The target was a BppU N-terminal domain-containing protein, possibly a single domain of it. Its site was a surface formed mostly of strands, mixing aromatic, aliphatic and charged side chains, and the binder was an antibody Fv.

Target sequence: MDSLRYVIGERKYVRLFVYSYKNEPFYVRAAEYELLNPAGEIETSGTCDVTAVENGTNILVLVEPKLEGTYTLKIDYDIGEEHLKKSVEIEVVADD

Starting design: VH: QVQLQESGPGLVKPSQTLSLSCTVSGGSISDGNYQWSWIRQYPGKGLEWIGYIHGRGNTNYNPSLKSRITISQHTSENQFSLKLNSVTVADTAVYYCARENIANFADFAFNIWGQGTMVTVSS VL: QSVLTQPPSASGSPGQSVTISCTGTSSDPELLANVSWYQHHPGKAPKLIISEVSKRPSGVPDRFSGSKSGNTASLTVSGLQAEDEAEYYCSSFDPKITFVFGGGTKLTVL

Folding the sequences together gives this model.
């Protein structure tokens, strides 16, 4: 997967789309995120915005990195009894 | 090269159902990395997103049209379709199909469009 | 009425720069978070020219650039050429509606 790229000062949504292979209704019960800066420190964290669609769910995080470098966005979410995790790398480059 | 082509009748009478198909070539309609949208352009006006179908069959519709829309996947023909019920003159537009790559977590954009097909609603 | 407002027209002479604005509402400050721009020549398929506010897809000339400041996104076309005469639409992601479009701007090359 390609790294997601930001220019310093940008503020953009990141979307994780989750769906059922069985075409059965499901519900994302909770979704939370941590945004780790290049030093591995939590810069922001909180609850994701969750929007249900037919047989799928958008998990949304509005991300505004404050430093240049490589960030890690960690998303934790629950579907039924399962606890699931996703990490996204974000490269933040200088404003030219 | 992925290409999209709309097809369907150019003229539909009021109160009937508008039915359109979009044929995908050079790619698979069922690929889970993509969402496939219908978008329309009113005569001399802007664009309106109608809805999408995900490669795995999930749908999402514009709330303003949701009660009249069905978007369906036809995997054996590599097509997806739009049905819009109970049309009026206000539904006269150029209808486009378009693709969004949802594996790109921040793109939120339609990177491939069809040429469009004109649909006129008239007696 | 569109929640994204564009001027209905813009113009410039060959070689000049033209900027087209796309303004959201102050009541929804996140409306322009993931702005895209499309070029549309009549009778052809629309073409994505900017996504993620400022990212140019492969094959789009670097004279097209995008930016955002506050509640306004901008598309700048530098080194204006005759082929740039087209309609330009901004679009964004809205969590409530999913996709919204501006009303479009007709760019004329004088």
């Amino acid at each position: 997967m390609d790294s997601l790229r930001y220019v310093i000062g940008e503020r953009k949504y990141v979307r994780l789309f989750v769906y059922s292979y069985k075409n059965e209704p499901f519900y994302v019960r909770a979704a939370e995120y941590e945004l780790l800066n290049p030093a591995g420190e939590i810069e922001t964290s909180g609850t994701c915005d969750v929007t249900a669609v037919e047989n799928g769910t958008n998990i949304l995080v509005l991300v505004e990195p404050k430093l240049e470098g490589t960030y890690t966005l960690k998303i934790d979410y629950d579907i039924g009894e399962e606890h699931l995790k996703k990490s996204v790398e974000i490269e933040v480059v200088a404003d030219d | 090269q992925v290409q999209l082509q709309e097809s369907g009748p150019g003229l539909v009478k009021p109160s009937q159902t508008l039915s359109l198909s979009c044929t995908v070539s050079g790619g698979s309609i069922s690929d889970g990395n993509y969402q496939w949208s219908w978008i329309r352009q009113y005569p001399g006006k802007g664009l309106e997103w109608i809805g999408y179908i995900h490669g795995r069959g999930n749908t999402n519709y514009n709330p303003s049209l949701k009660s009249r829309i069905t978007i369906s996947q036809h995997t054996s023909e590599n097509q997806f379709s739009l049905k819009l019920n109970s049309v009026t003159v206000a539904d006269t537009a150029v209808y486009y199909c378009a693709r969004e790559n949802i594996a790109n977590f921040a793109d939120f954009a339609f990177n491939i469009w069809g040429q469009g097909t004109m649909v006129t609603v008239s007696s | 009425q569109s929640v994204l407002t564009q001027p209905p027209s813009a113009s410039g002479s060959p070689g000049q720069s033209v900027t087209i604005s796309c303004t959201g509402t102050s009541s929804d400050p996140e409306l322009l978070a993931n702005v895209s721009w499309y070029q549309h020549h009549p009778g052809k398929a629309p073409k994505l020219i900017i996504s993620e506010v400022s990212k140019r897809p492969s094959g789009v000339p670097d004279r097209f650039s995008g930016s955002k400041s506050g509640n306004t996104a901008s598309l700048t076309v530098s080194g204006l050429q005759a082929e740039d005469e087209a309609e330009y639409y901004c679009s964004s992601f809205d969590p409530k509606i999913t996709f919204v479009f501006g009303g479009g701007t007709k760019l004329t090359v004088l």

The site included Lys12, Tyr13, Arg15, Phe17 and Tyr19, with loop residues Arg11 and Asn55. Binder residues carry H: (heavy) or L: (light), unprefixed residues are the target's, and numbering is sequential along each chain. All structures and binding effects were computed, not measured.

## Candidate 1

Taken together, H:Asn60Asp + H:Glu100Asp + L:Val35Ala + L:Phe99Tyr appeared to favor predicted binding, and became the current lead. The shorter H:Asp100 kept the salt bridge to Arg15, which gained hydrogen bonds from L:Tyr99 and the H:Asp107 backbone. Position H:60 lost Val53, and L:35 stayed off the interface. Better coordination of Arg15 may have helped, but no substitution was isolated.

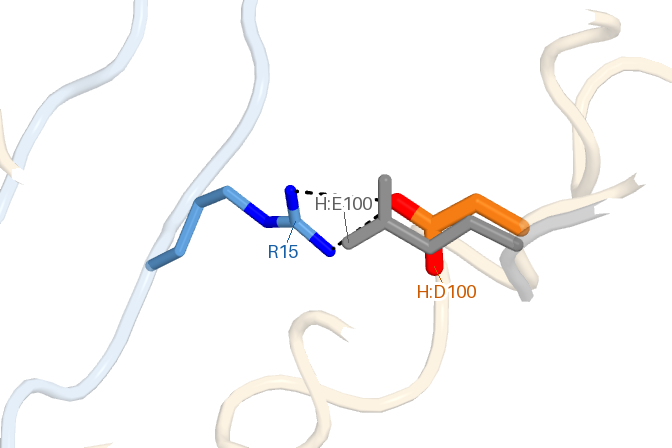
H:Glu100Asp beside Arg15, with the old side chain gray, the new one orange and the target blue. Throughout, dashed lines are the polar contacts of just the one model drawn; only those that persist from model to model count as bonds in the text.

## Candidate 2

The L:Asp94Ser variant was predicted to bind better and was carried forward. Aspartate had made no stable contact, while serine grazed Tyr13. Elsewhere, H:Asn58 met Phe17 and H:Thr59 formed a backbone hydrogen bond with Glu54. Removing the charge may have let the binder settle differently.

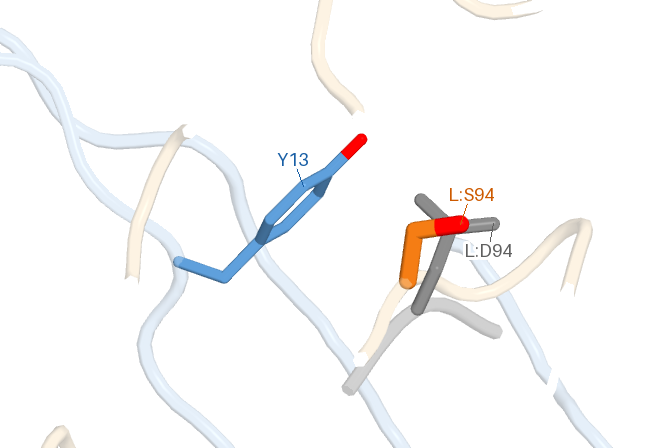
L:Asp94Ser beside Tyr13.

## Candidate 3

H:Asp60Leu left the modelled interaction about the same and was not kept. In the current lead, aspartate lay against Val53, and leucine did likewise, suggesting that extra hydrophobicity offered little here.

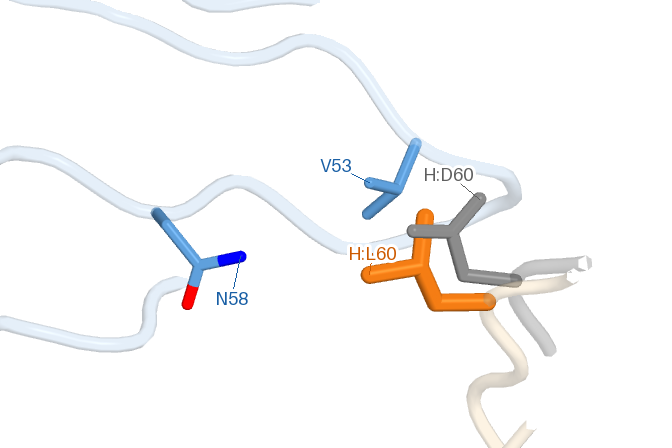
H:Asp60Leu with target Val53 and Asn58.

## Candidate 4

With H:Tyr52Phe + H:Phe105Leu applied, predicted binding was enhanced, giving a new lead. H:Phe52 rested on Phe17, which tyrosine had only brushed. H:Leu105 traded Lys86 for Leu16 while keeping Asp2, Leu4, Val14, Val88 and the backbone hydrogen bond to Arg15. Leucine plausibly suited this largely aliphatic patch, though either substitution could have supplied the gain.

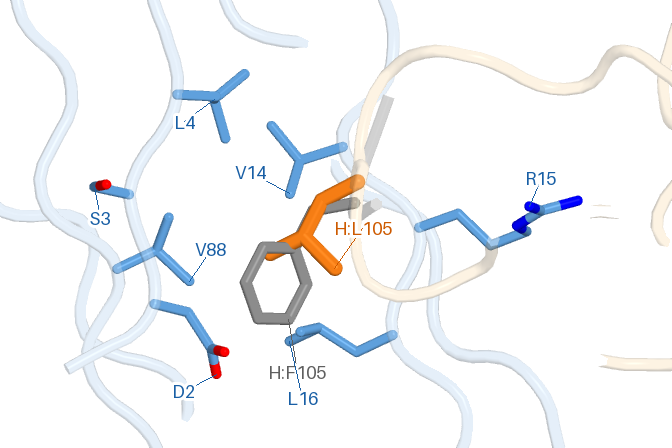
H:Phe105Leu among Leu4, Val14, Leu16 and Val88.

## Candidate 5

With H:Ile102Val + H:Phe108Val, the binder was expected to bind far less tightly, so the lead stood. Position H:102 shifted from Phe17 to Arg15, and H:108 kept Arg15 but lost Tyr13. The smaller side chains apparently could not reach the target's aromatic rings.

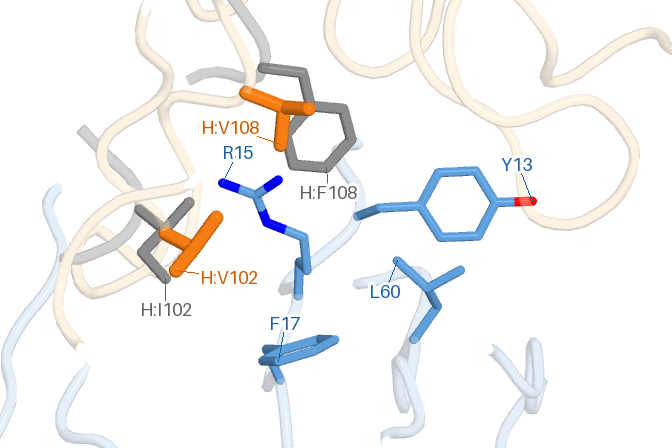
H:Ile102Val + H:Phe108Val with Tyr13, Arg15 and Phe17.

## Candidate 6

In the H:His54Met + H:Ala106Met variant, computed recognition was far poorer than in the current lead. H:Met54 retained Phe17, while H:Met106 kept Leu4 and exchanged Lys12 for Tyr6. Both H:Phe52 and H:Ile102 lost Phe17. The flexible methionines may have disturbed more packing than new hydrogen bonds to Glu54 could repay.

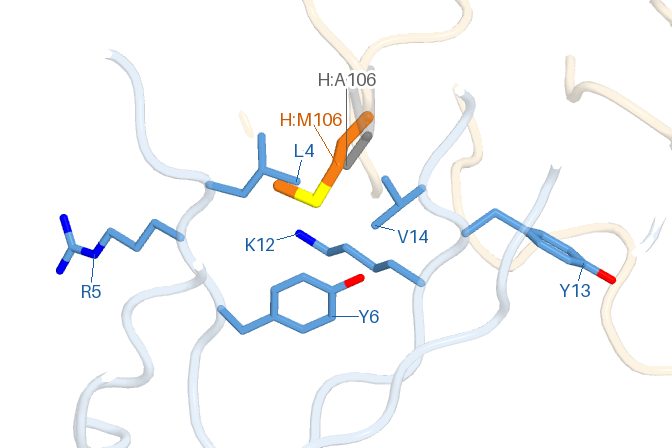
H:Ala106Met near Leu4, Tyr6 and Lys12.

## Candidate 7

As a pair, H:Phe108Asn + L:Phe93Asp appeared to disfavor predicted binding strongly and were dropped. H:Phe108 had covered Tyr13 and Arg15, and L:Phe93 had met target Arg15, Asn58 and Leu60. The variant could not be placed reliably, so lost aromatic packing was only a likely explanation.

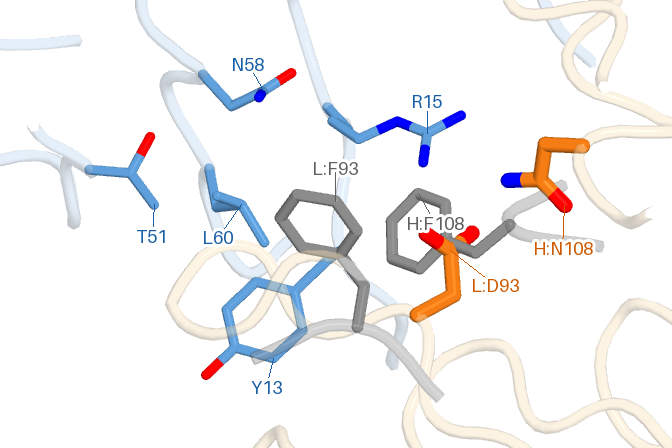
H:Phe108Asn + L:Phe93Asp laid onto the earlier design's pose, near Tyr13, Arg15 and Leu60.

## Candidate 8

The H:Phe52Leu + L:Tyr99Trp variant was predicted to bind about the same, leaving the lead unchanged. H:Leu52 lost Phe17, and L:Trp99 only skimmed Arg15 where tyrosine had hydrogen-bonded. The contacts did not explain why these losses cost so little.

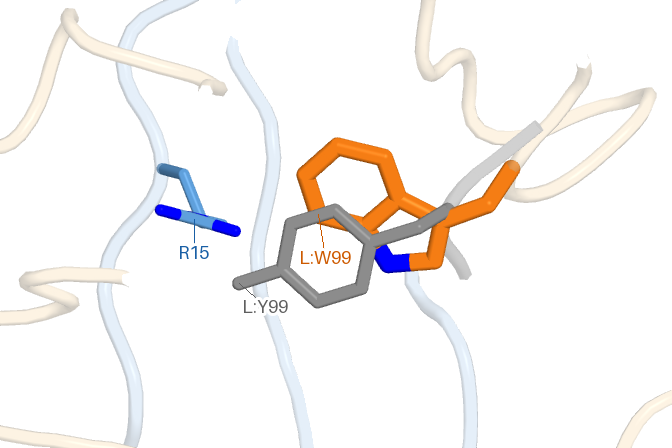
L:Tyr99Trp beside Arg15.

## Candidate 9

L:Asn34Ile greatly weakened the modelled interaction and was discarded. Asparagine had lain against Lys12 and Tyr13 and hydrogen-bonded to the Tyr13 backbone. No dependable pose emerged for isoleucine, whose side chain cannot form that bond, suggesting that the amide was an anchor.

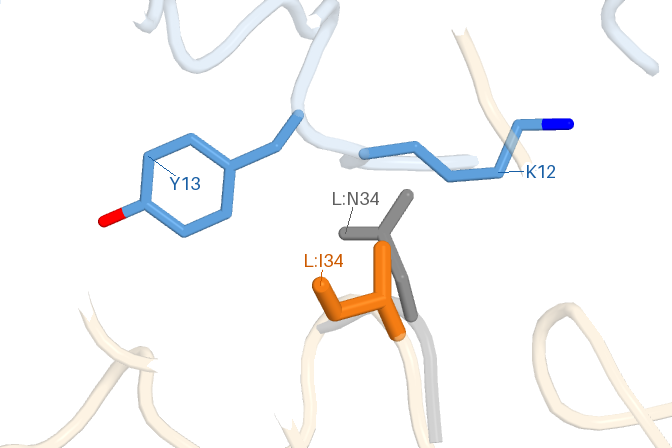
L:Asn34Ile with Lys12 and Tyr13.

## Candidate 10

With H:Gln35Ile + H:Ile102Tyr applied, predicted binding was roughly maintained, and the lead stayed. Position H:35 lost its faint contacts. H:Tyr102 kept Phe17, added Arg15 and hydrogen-bonded to target Asn58. Losses elsewhere, including the H:Asp107 backbone bond to Arg15, may have offset these gains.

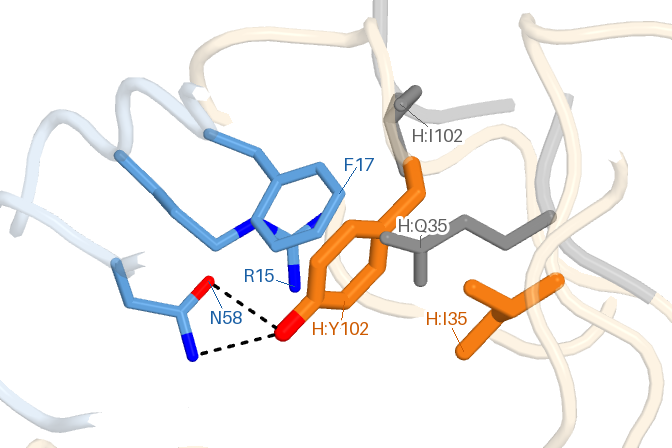
H:Gln35Ile + H:Ile102Tyr with target Arg15, Phe17 and Asn58.

## Candidate 11

With H:Asp100Glu + H:Leu105Phe, the binder was expected to bind less tightly, and neither reversion was kept. Glutamate still paired with Arg15, but phenylalanine lacked leucine's contacts with Asp2, Leu4 and Leu16. This supported a better fit for leucine, without separating the two substitutions.

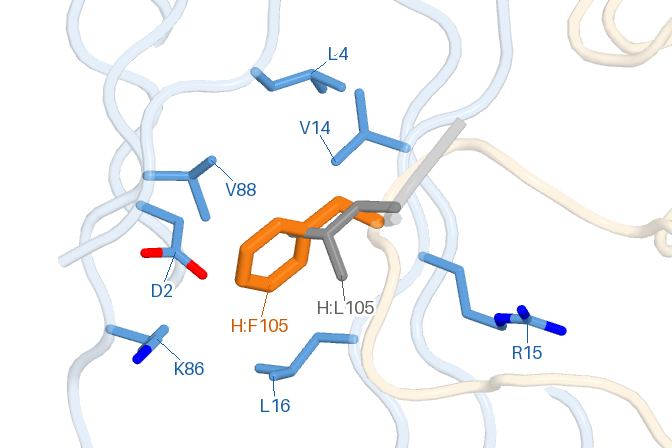
H:Leu105Phe among Asp2, Leu4, Val14, Leu16 and Val88.

## Candidate 12

In the H:Phe52Tyr + H:Asn58Pro variant, computed recognition improved, making it the current lead. H:Pro58 gave up a hydrogen bond to the Asn55 backbone but added Tyr19 and Gly56 to its contacts with Phe17 and Asn55. H:Thr59 regained its backbone bond with Glu54, while H:Tyr52 touched the target only lightly. Proline may have supplied nonpolar surface and a stiffer loop, though it was never tested alone.

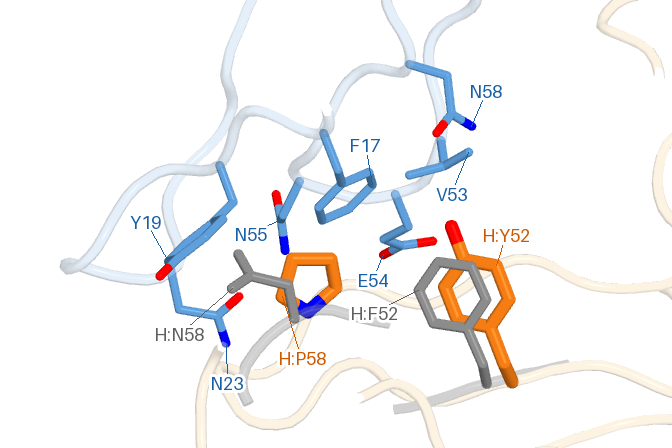
H:Phe52Tyr + H:Asn58Pro near Phe17, Tyr19, Glu54 and Asn55.

## Candidate 13

Taken on its own, L:Glu30Asn appeared neutral for predicted binding, and the lead was unchanged. A hydrogen bond replaced the salt bridge to Arg11, while contacts with Tyr13 and Leu62 persisted. The negative charge therefore seemed dispensable.

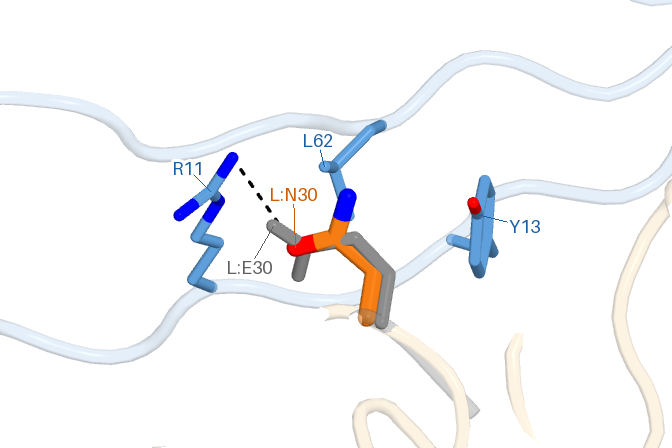
L:Glu30Asn with Arg11, Tyr13 and Leu62.

## Candidate 14

The H:Arg56Phe + H:Pro58Ile + H:Phe108Glu + L:Asn34Glu variant was predicted to bind far worse and was set aside. The replaced residues had engaged both the Tyr19 and Tyr13 regions, and no trustworthy arrangement was found without them. Placing carboxylates near Tyr13 was a plausible cause, consistent with earlier losses involving H:108 and L:34.

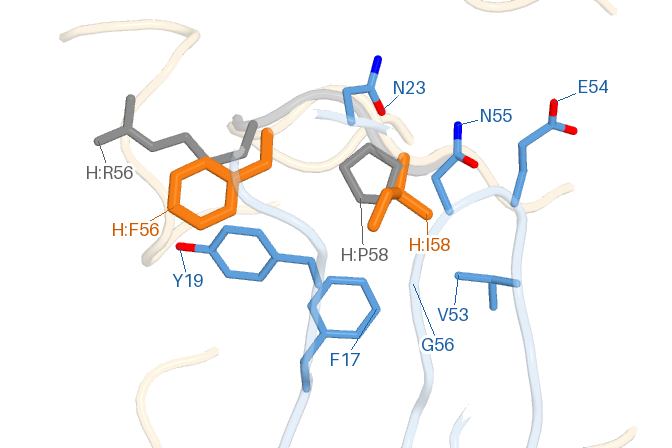
H:Arg56Phe + H:Pro58Ile laid onto the earlier design's pose, near Phe17, Tyr19 and Asn55.

## Candidate 15

H:Ala106Thr + L:Glu30Asn strengthened the modelled interaction and became the current lead. H:Thr106 added Val14 to Leu4 and Lys12, L:Asn30 again hydrogen-bonded to Arg11, and the L:Pro95 backbone bonded to Thr51. Since L:Glu30Asn alone had been neutral, the gain probably came from threonine filling a small space, or from the combination.

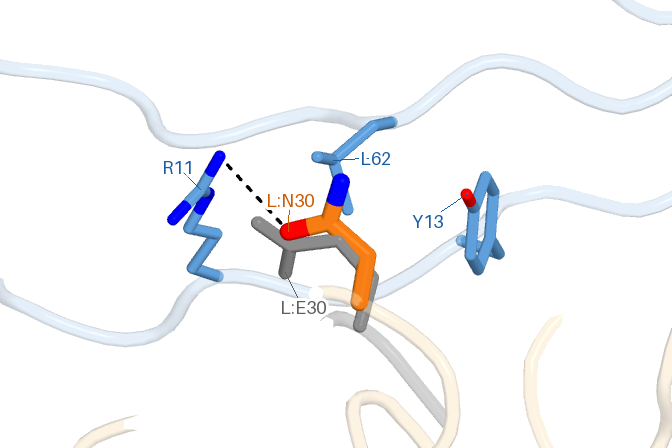
L:Glu30Asn beside Arg11, Tyr13 and Leu62.

## Candidate 16

With H:Arg56Leu + L:Phe93Leu applied, predicted binding was reduced, and the lead held. H:Leu56 kept Tyr19, but H:His54 lost it, and L:Leu93 kept Arg15 without reaching Leu60. Thinner packing apparently outweighed a regained salt bridge between H:Asp100 and Arg15.

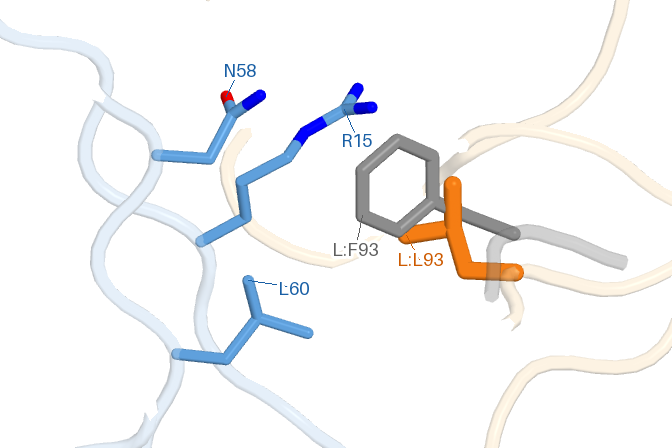
L:Phe93Leu with target Arg15, Asn58 and Leu60.

## Final design

Candidate 15 was the best overall, with a confidently modelled interface and far better predicted binding than the start. It carried H:Asn58Pro + H:Asn60Asp + H:Glu100Asp + H:Phe105Leu + H:Ala106Thr + L:Glu30Asn + L:Val35Ala + L:Asp94Ser + L:Phe99Tyr.

Final sequence: VH: QVQLQESGPGLVKPSQTLSLSCTVSGGSISDGNYQWSWIRQYPGKGLEWIGYIHGRGPTDYNPSLKSRITISQHTSENQFSLKLNSVTVADTAVYYCARDNIANLTDFAFNIWGQGTMVTVSS VL: QSVLTQPPSASGSPGQSVTISCTGTSSDPNLLANASWYQHHPGKAPKLIISEVSKRPSGVPDRFSGSKSGNTASLTVSGLQAEDEAEYYCSSFSPKITYVFGGGTKLTVL

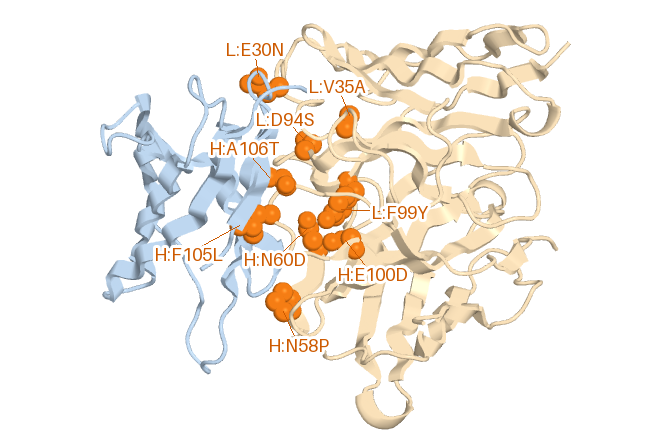
The final complex, with the target pale blue, the binder pale orange and side chains that differ from the start as orange spheres.

## What the predictions favored

The predictions favored broad nonpolar coverage of Tyr13, Arg15 and Phe17, using phenylalanines at H:108 and L:93 and isoleucine or tyrosine at H:102. The target backbone was held by the L:Asn34 amide at Tyr13 and the H:105 main chain at Arg15. Around this core, the better designs carried leucine at H:105 and compact threonine at H:106 against the Leu4 and Val14 patch, proline at H:58 against Phe17 and Tyr19, and neutral serine at L:94. Most of these preferences were inferred from combined substitutions.

Positions H:52, H:60 and L:99 tolerated alternatives, and L:30 accepted an acid or an amide. The predictions argued against replacing L:Asn34, shrinking the core phenylalanines or making them polar, and introducing methionines together at H:54 and H:106.